Researcher: The target is a RidA family protein from Coriobacteriales: MYSIFTPDAPQPSGTFSQGASAARYVFVSGQLPIDPASGVLRDASIGVQTVQVIRNVEAVLADVGLGIDSVCKVTLFLTDLNDLEAVDEVCSERFEKPYPARSVVGVSALPHGASIQMECVACR

The starting nanobody, numbered sequentially along the chain, is: QVQLVESGGGLAKPGGSLRLSCVATGTIYRIFIMGWYRQAPGKDRELVAEILVSRSAYYADSVKGRFTISRDDAKNAVYLQMSDLKSEDTAVYYCNIFELLRGSRSATFDEYWGQGTRVTVSS

Structure prediction before any mutation:
């Protein structure tokens, strides 16, 4: 098992890595809609925040030679489950069939006041 | 490269209406997210409205029921119909778009901003 680091995704600020590779699986830490260049949350609509979390996931995967098409499991954390339709519209432009397995969870809050967090598992 | 040209700003009386337009020009494949932001003097830039390809629209609480966003994909344009204008709506309004590259695996979304159009609401 080894940890994943890239300057093209938000830097971790605790006892975790941006991702980890183990055997055929790559685990991407939950991505918040933080701009990796500024280190600050995208203060924007749910649509733009979803674009940013997908970009951050892609950056972590790219470090190990994978793309979004290698993702086999997605977990979405939303502060407002009514946002799911907009999130799905953004996701439909980046994810292709066969779609990953997915969970969607409503939460009371996310760090930095984010509206969405995306956690992924990819397979080599 | 994409350039955004905003128009339609100007002076309005309280209770009046204005229609902002933003047209994207240059080499454009497909615009996915279009939106309007505003910045009043001494304040941070804030979201006003956003519209997706499906025409699903999202509005800041301060403008709900008064402003309507729309898009014309044939013209690569986004519009903001502002009604029942208030002095608090005085700001520079910025167009924002995200371009999606179909089939690309190395590029996801490109973001562009306009130069802004000033809206002043005063009696």
């Amino acid at each position: 098992m080894y940890s994943i680091f890239t300057p093209d995704a938000p830097q971790p600020s605790g006892t975790f890595s941006q991702g980890a590779s183990a055997a055929r699986y790559v685990f991407v830490s939950g991505q918040l809609p933080i701009d990796p260049a500024s280190g600050v949350l995208r203060d924007a609509s749910i649509g733009v925040q979803t674009v940013q979390v997908i970009r951050n996931v892609e950056a972590v995967l790219a470090d190990v030679g994978l793309g979004i098409d290698s993702v086999c499991k997605v977990t979405l954390f939303l502060t407002d489950l009514n946002d799911l339709e907009a999130v799905d519209e953004v996701c439909s432009e980046r994810f292709e069939k066969p779609y990953p397995a997915r969970s969607v969870v409503g939460v009371s809050a996310l760090p930095h006041g984010a509206s969405i967090q995306m956690e992924c598992v990819a397979c080599r | 490269q994409v350039q955004l040209v905003e128009s339609g700003g100007g002076l309005a009386k309280p209770g009046g209406s204005l229609r902002l337009s933003c047209v994207a020009t240059g080499t454009i494949y497909r615009i996915f997210i279009m939106g309007w932001y505003r910045q009043a003097p001494g304040k941070d830039r804030e979201l006003v409205a956003e519209i997706l390809v499906s025409r699903s629209a999202y509005y800041a609480d301060s403008v709900k029921g008064r402003f309507t966003i729309s898009r014309d994909d044939a013209k690569n344009a986004v519009y903001l119909q502002m009604s029942d204008l208030k002095s608090e709506d005085t700001a520079v309004y910025y167009c924002n778009i995200f371009e999606l590259l179909r089939g690309s695996r190395s590029a996801t979304f490109d973001e562009y901003w306009g130069q802004g159009t000033r809206v002043t609401v005063s009696s």

Modeller: All structures and binding changes here are computed predictions, not measurements.

Researcher: The binder's Phe32, in CDR1, rests against Val90 and Glu93 on a target helix. What does F32I do to predicted binding?

Modeller: Nothing notable, so the starting design remains the parent, the best design so far. Ile32 keeps Glu93 but loses Val90. The binder's Arg30 now leans on Glu93, while its Phe109 loses a backbone hydrogen bond to target Arg55. The aromatic ring appears dispensable.

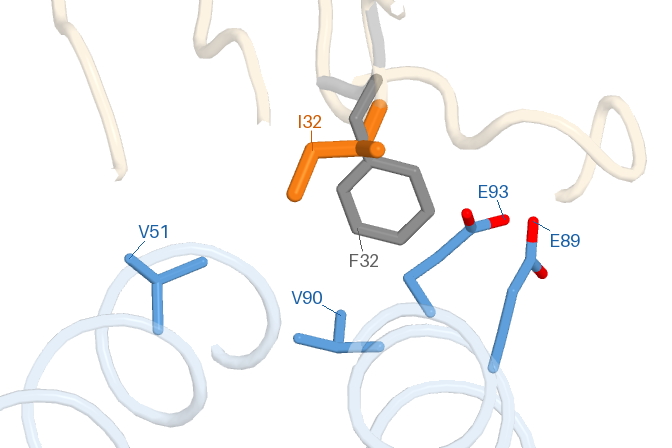
F32I near target Val90 and Glu93, with the old side chain gray, the new one orange and target residues blue. Dashes in these pictures mark polar contacts in a single prediction; the discussion ignores those that don't recur across predictions.

Researcher: Can F32Y, at that same contact with target Val90 and Glu93, out-bind the parent?

Modeller: No, it is predicted to fall far short, and the binder has no reliable placement. Tyrosine adds only a hydroxyl, so the site may lack room for a longer, more polar side chain.

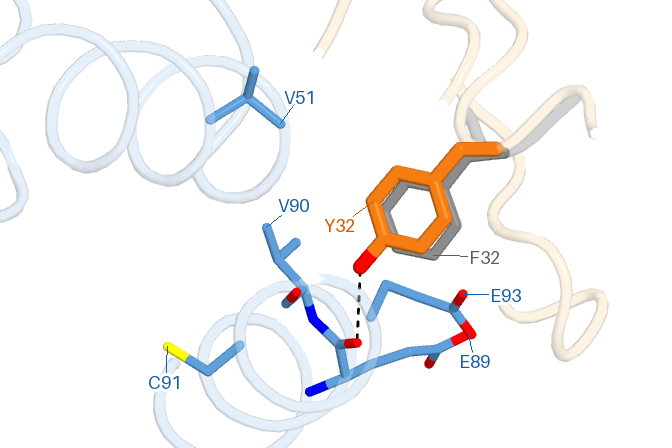
F32Y with target Val51, Val90, Cys91 and Glu93.

Researcher: The binder's Glu111, in CDR3, forms a salt bridge with Arg42 in a target loop. Is E111K an improvement?

Modeller: No, it's a large step backward in predicted binding, with no trustworthy docking. Lysine puts a positive charge opposite the arginine, probably turning attraction into repulsion.

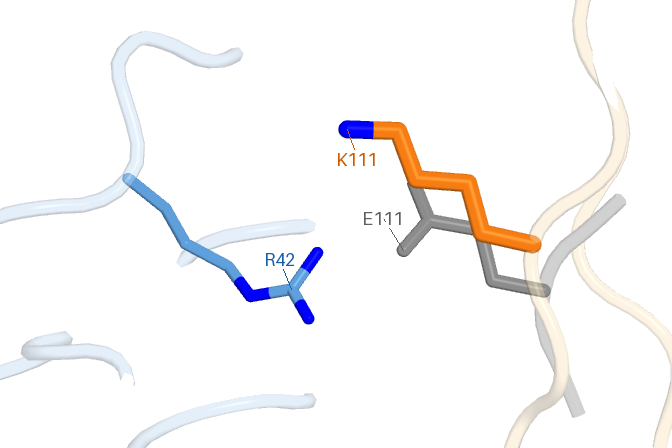
E111K beside target Arg42.

Researcher: Is E111M, replacing that partner of target Arg42 with a neutral side chain, expected to increase affinity?

Modeller: No, a large decrease is expected, and the binding mode is uncertain. Methionine is long and flexible but uncharged, which suggests that losing the salt bridge is costly even without repulsion.

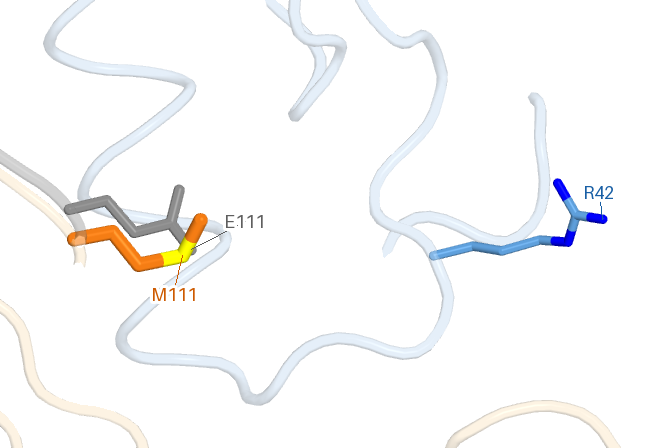
E111M beside target Arg42.

Researcher: Is E111N, an amide in place of the acid facing target Arg42, predicted to strengthen or weaken binding?

Modeller: To weaken it greatly, again with no dependable arrangement. Asparagine can hydrogen-bond, but it is shorter and neutral. Together, these substitutions suggest that the position needs a negative charge within reach of Arg42.

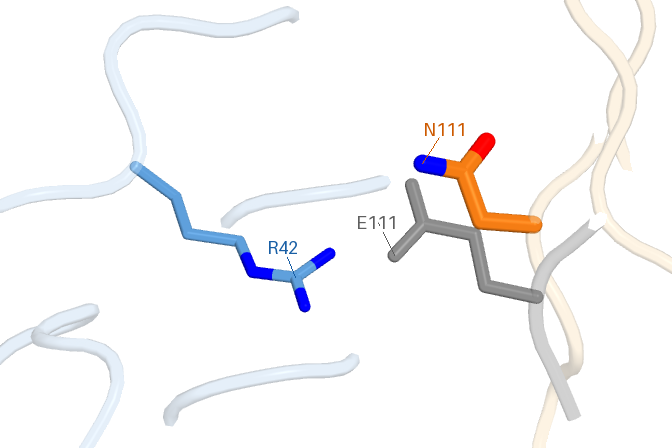
E111N beside target Arg42.

Researcher: The next variant combines F32W and F109D. The binder's Phe32 touches target Val90 and Glu93. Its Phe109, in CDR3, lies against target Val51, Arg55 and Arg94, with a backbone hydrogen bond to Arg55. Is this a better or a worse binder?

Modeller: A worse one, by prediction, and its position on the target is unresolved. Tryptophan may crowd the helix, and aspartate removes a broad nonpolar surface, but this variant cannot separate their effects.

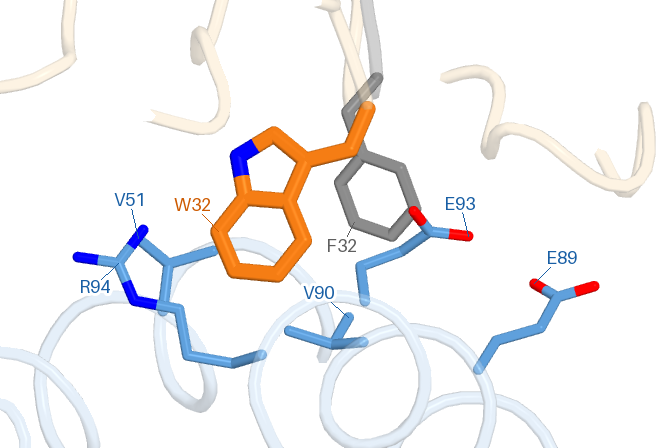
F32W with target Val51, Val90, Glu93 and Arg94.

Researcher: The binder's Ser54, in CDR2, hydrogen-bonds to target Glu89 through both backbone and side chain, while its Phe109 covers target Val51, Arg55 and Arg94. What do S54Q and F109Y together do?

Modeller: They weaken predicted binding and leave no convincing complex. Glutamine may be too long to reproduce serine's close hydrogen bond, or tyrosine's hydroxyl may fit poorly. Either mutation, or both, could be responsible.

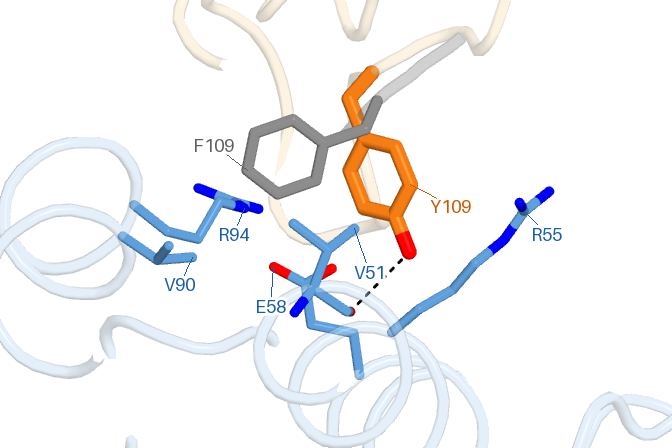
F109Y with target Val51, Arg55, Glu58, Val90 and Arg94.

Researcher: The binder's Phe98, in CDR3, sits against Val48 and Val51 on a target helix. Can F98I out-bind the parent?

Modeller: Yes, by a wide predicted margin, and this variant becomes the parent. Ile98 only grazes those valines, so the gain seems to arise nearby. The binder's framework Leu47 gains a backbone hydrogen bond to target Asp43. Its Glu50 now touches target Val48 and bonds to the backbone of Ser45 instead of the side chain, while its Tyr58 leaves target Ala86. Removing the bulky ring probably lets the binder settle against this loop and helix.

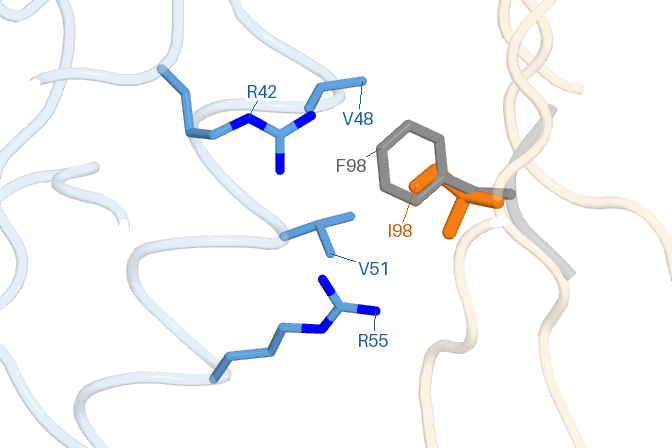
F98I with target Arg42, Val48, Val51 and Arg55.

Researcher: In this parent, the binder's Phe32 touches target Glu89, Val90 and Glu93, and its Val53, in CDR2, makes a backbone hydrogen bond to Glu89. Is F32I with V53R an improvement?

Modeller: Yes, a predicted improvement, and both mutations are carried forward. Ile32 touches only Glu93, and Arg53 keeps the backbone bond. The binder's Arg30, Ile98 and Phe109 gain contact with target Glu93, Val48 and Ile54, respectively, though Phe109 loses its backbone bond to target Arg55. Arginine may suit this acidic helix, but it shows no salt bridge here. F32I was neutral on a different parent, so neither mutation can take the credit alone.

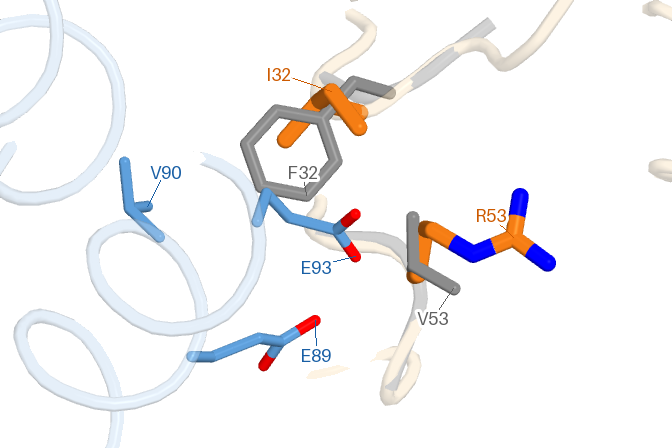
F32I and V53R with target Glu89, Val90 and Glu93.

Researcher: The binder's Ser56, in CDR2, has no steady contact with the target. Is S56I expected to increase affinity?

Modeller: No change is expected, and the parent stays. Ile56 reaches target Glu85 and Ala86, and the binder's Tyr58 regains Ala86. These contacts may be too peripheral to add much.

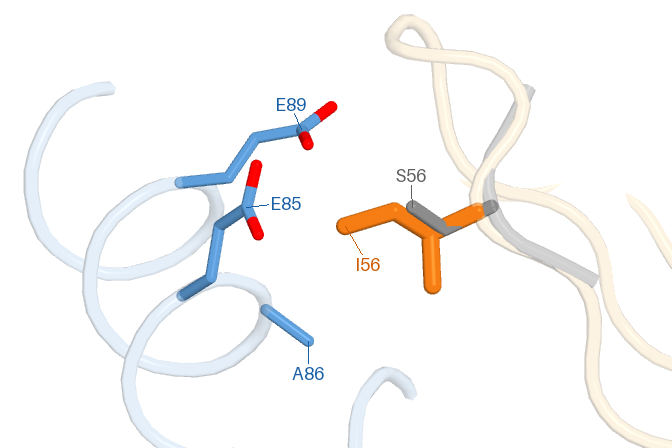
S56I with target Glu85, Ala86 and Glu89.

Researcher: The binder's Ala107, in CDR3, hydrogen-bonds through its backbone to target Arg94. Is A107K predicted to strengthen or weaken binding?

Modeller: Neither; predicted binding stays about the same. Lys107 keeps that bond, which needs no particular side chain and may explain the tolerance. The binder's Arg53 gains a salt bridge to target Glu93, while its Arg30 and Ile98 lose close packing with target Glu93 and Val48.

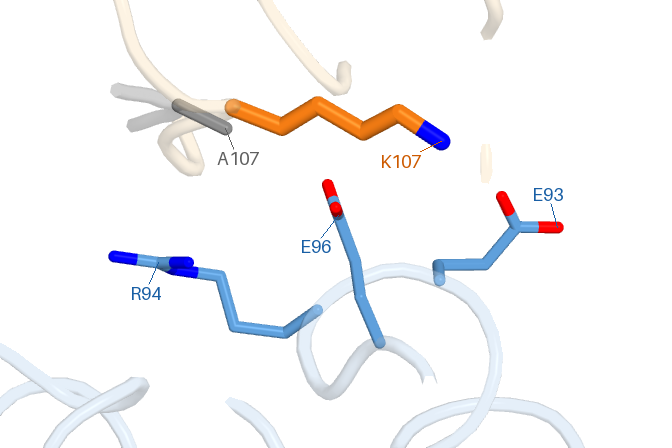
A107K with target Glu93, Arg94 and Glu96.

Researcher: Neither the binder's Ile28, in CDR1, nor its Ser106, in CDR3, touches the target consistently. Do I28V and S106T together make a better or a worse binder?

Modeller: Neither; it stays comparable in the predictions. The new residues also lack steady contacts, as one might expect of conservative changes away from the interface.

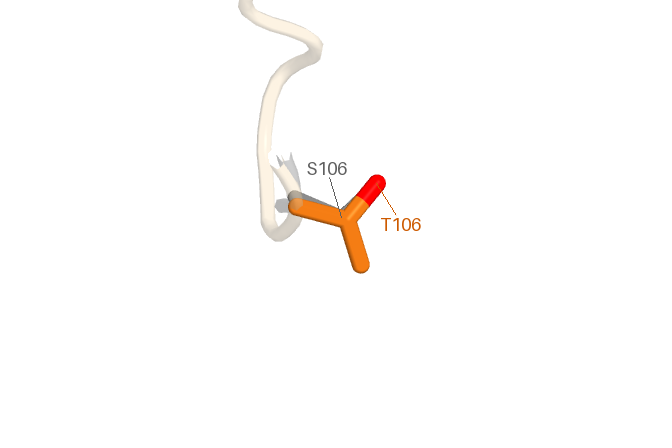
S106T, with no target residue close enough to be drawn.

Researcher: The binder's Tyr58, in CDR2, lies against target Ser45 and Ile46, where the loop enters a helix. What does Y58H do?

Modeller: It sharply weakens predicted binding. His58 only brushes target Ile46 and Ala86. The binder's Leu47 loses its hold on target Asp43, and its Glu50 switches from the backbone of target Ser45 to the side chain. The smaller, more polar ring probably supports this region less well, and a salt bridge from binder Arg53 to target Glu93 does not compensate.

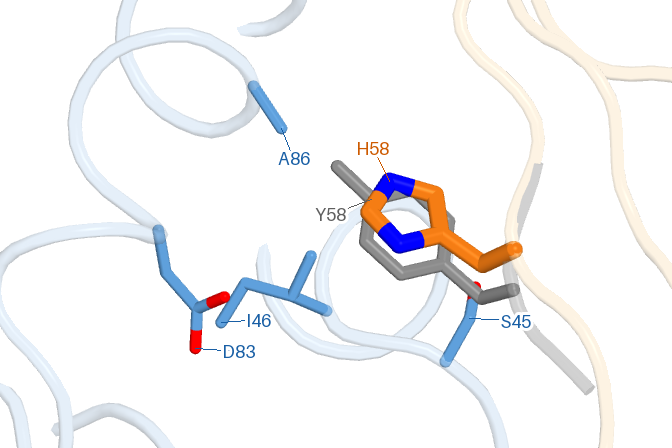
Y58H with target Ser45, Ile46, Asp83 and Ala86.

Researcher: The binder's Ile33, in CDR1, fits against target Gly47 and Val48. Can I33L out-bind the parent?

Modeller: No, it is predicted to fall far short. Leu33 touches the same residues, so its own contacts don't explain the drop. Elsewhere, binder Leu47 comes away from target Asp43, and binder Arg30 loses packing with target Glu93. Gains include binder Tyr37 reaching target Ala44. Leucine branches farther from the backbone than isoleucine, which may shift how the binder sits over the glycine.

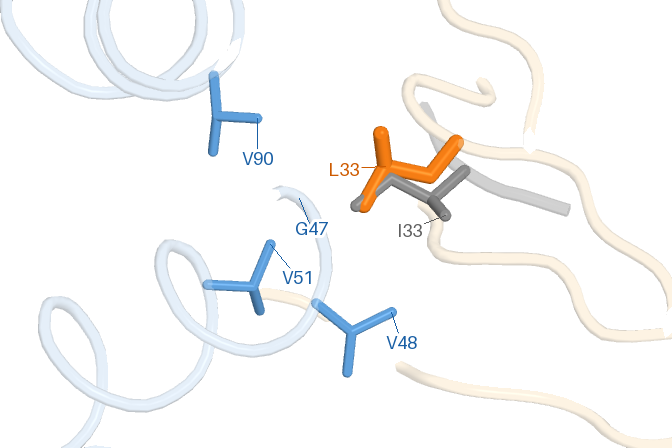
I33L with target Gly47, Val48, Val51 and Val90.

Researcher: The binder's Tyr58 contacts target Ser45 and Ile46, and its Ala107 backbone bonds to target Arg94. Is Y58H together with A107K an improvement?

Modeller: No, it's a predicted step backward. His58 touches Ser45 but not Ile46, and the binder's Leu47 and Glu50 lose packing with target Asp43 and Gly47. Lys107 keeps the backbone bond and adds a salt bridge to target Glu96. Given the single mutations, histidine is the likely cause. The loss is milder than with Y58H alone, so lysine may cushion it.

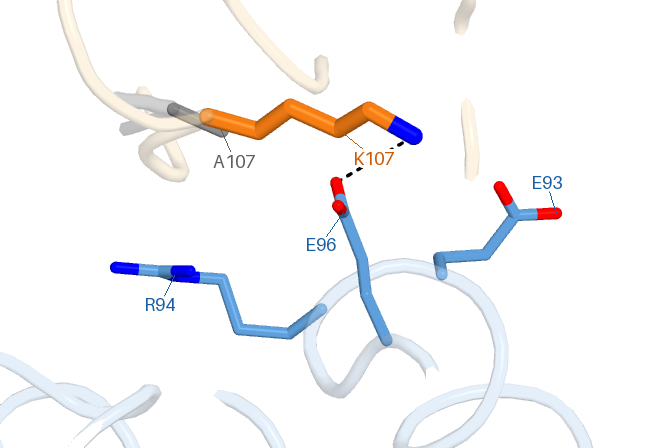
A107K, in the variant with Y58H, beside target Glu93, Arg94 and Glu96.

Researcher: The binder's own Arg55, in CDR2, has no steady target contact, while its Ala107 has that backbone bond to target Arg94. Is R55G with A107K expected to increase affinity?

Modeller: No change is expected, so the parent stands. Gly55 also stays clear, and Lys107 keeps the bond without bridging to target Glu96. Binder Arg53 pairs with target Glu93, while binder Ile98 loses packing with target Val48. This resembles A107K alone, suggesting that the binder's Arg55 contributes little.

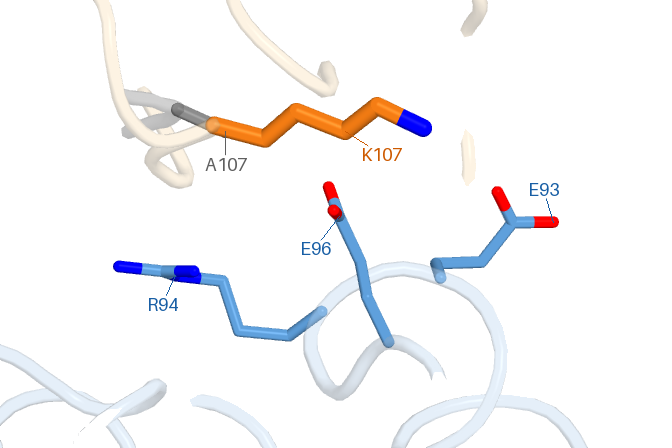
A107K, in the variant with R55G, beside target Glu93, Arg94 and Glu96.

Researcher: The binder's Glu50, in CDR2, nestles against target Ser45, Gly47 and Val48 and hydrogen-bonds to their backbone. Is E50H predicted to strengthen or weaken binding?

Modeller: To weaken it. His50 still touches Ser45 and Val48 and bonds to the serine side chain, but the backbone bonds disappear. Binder Tyr37 gains a hydrogen bond to target Asp43 as binder Leu47 loses its own. The first turn of a helix exposes backbone NH groups, and a carboxylate probably caps them better than histidine can.

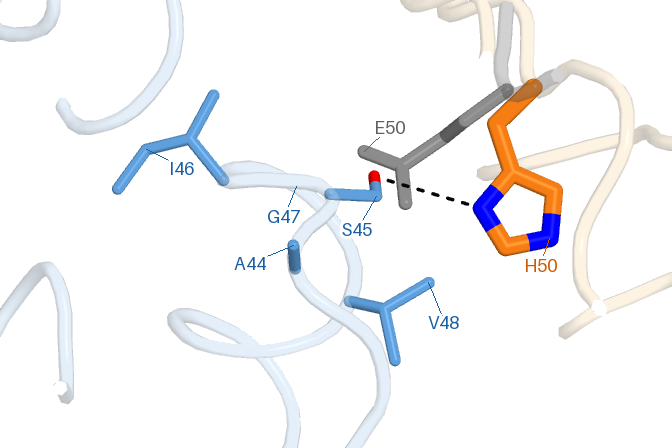
E50H with target Ala44, Ser45, Ile46, Gly47 and Val48.

Researcher: The binder's Phe109 now lies against target Val51, Ile54, Arg55 and Arg94. Does F109D alone make a better or a worse binder?

Modeller: A much worse one, by prediction. Asp109 forms salt bridges with both arginines but gives up the ring's packing, and binder Leu47 loses its hold on target Asp43. Despite its positive neighbours, this site seems to favor a nonpolar surface covering the valine, the isoleucine and the arginines' carbon chains.

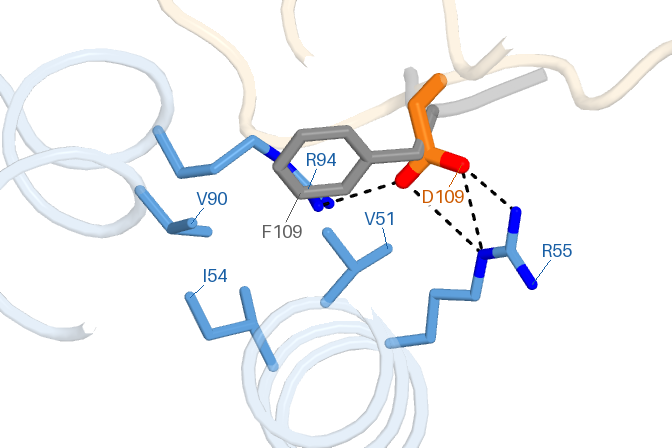
F109D with target Val51, Ile54, Arg55, Val90 and Arg94.

Researcher: Which design is best overall?

Modeller: The one carrying F32I, V53R and F98I, which has a confidently modelled interface and is predicted to bind far better than the start: QVQLVESGGGLAKPGGSLRLSCVATGTIYRIIIMGWYRQAPGKDRELVAEILRSRSAYYADSVKGRFTISRDDAKNAVYLQMSDLKSEDTAVYYCNIIELLRGSRSATFDEYWGQGTRVTVSS

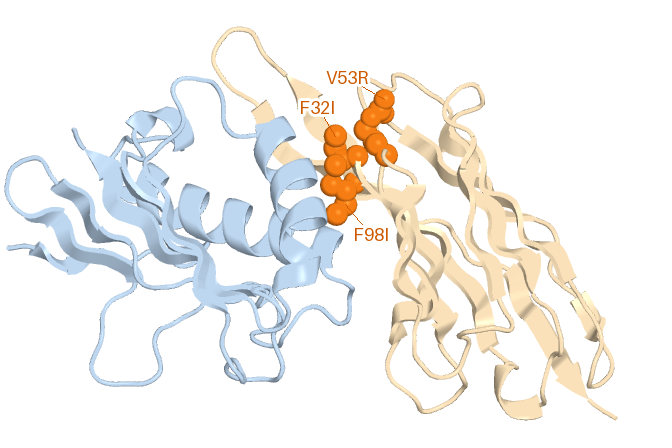
The whole final complex, with the target pale blue, the binder pale orange and side chains that differ from the start as orange spheres.

Researcher: What does this target want from a binder?

Modeller: The predictions favor a close fit along the target's Arg42 to Val48 stretch. On the binder, that means Glu111 pairing with the arginine, Glu50 capping the helix, Leu47 bonding through its backbone to target Asp43, and Tyr58 covering target Ser45 and Ile46. Over target Gly47, Val48 and Val51, they favor compact isoleucines at binder positions 33 and 98. Between the target's helices, they favor the nonpolar ring of binder Phe109.

Along target Glu89 and Glu93, the best design uses hydrogen bonds from binder Arg53 and Ser54, a salt bridge from Arg30, and packing from Ile32, Leu52 and Leu100. Its Arg102 pairs with target Glu96. The contributions of Arg30, Leu47, Leu52, Leu100 and Arg102 remain untested by mutation. Binder positions 28, 55, 56, 106 and 107 tolerate the changes tried.

The predictions argue against removing the charge at binder position 111, using tyrosine at 32, leucine at 33 or histidine at 50 or 58, restoring the bulky ring at 98, and trading the packing at 109 for salt bridges.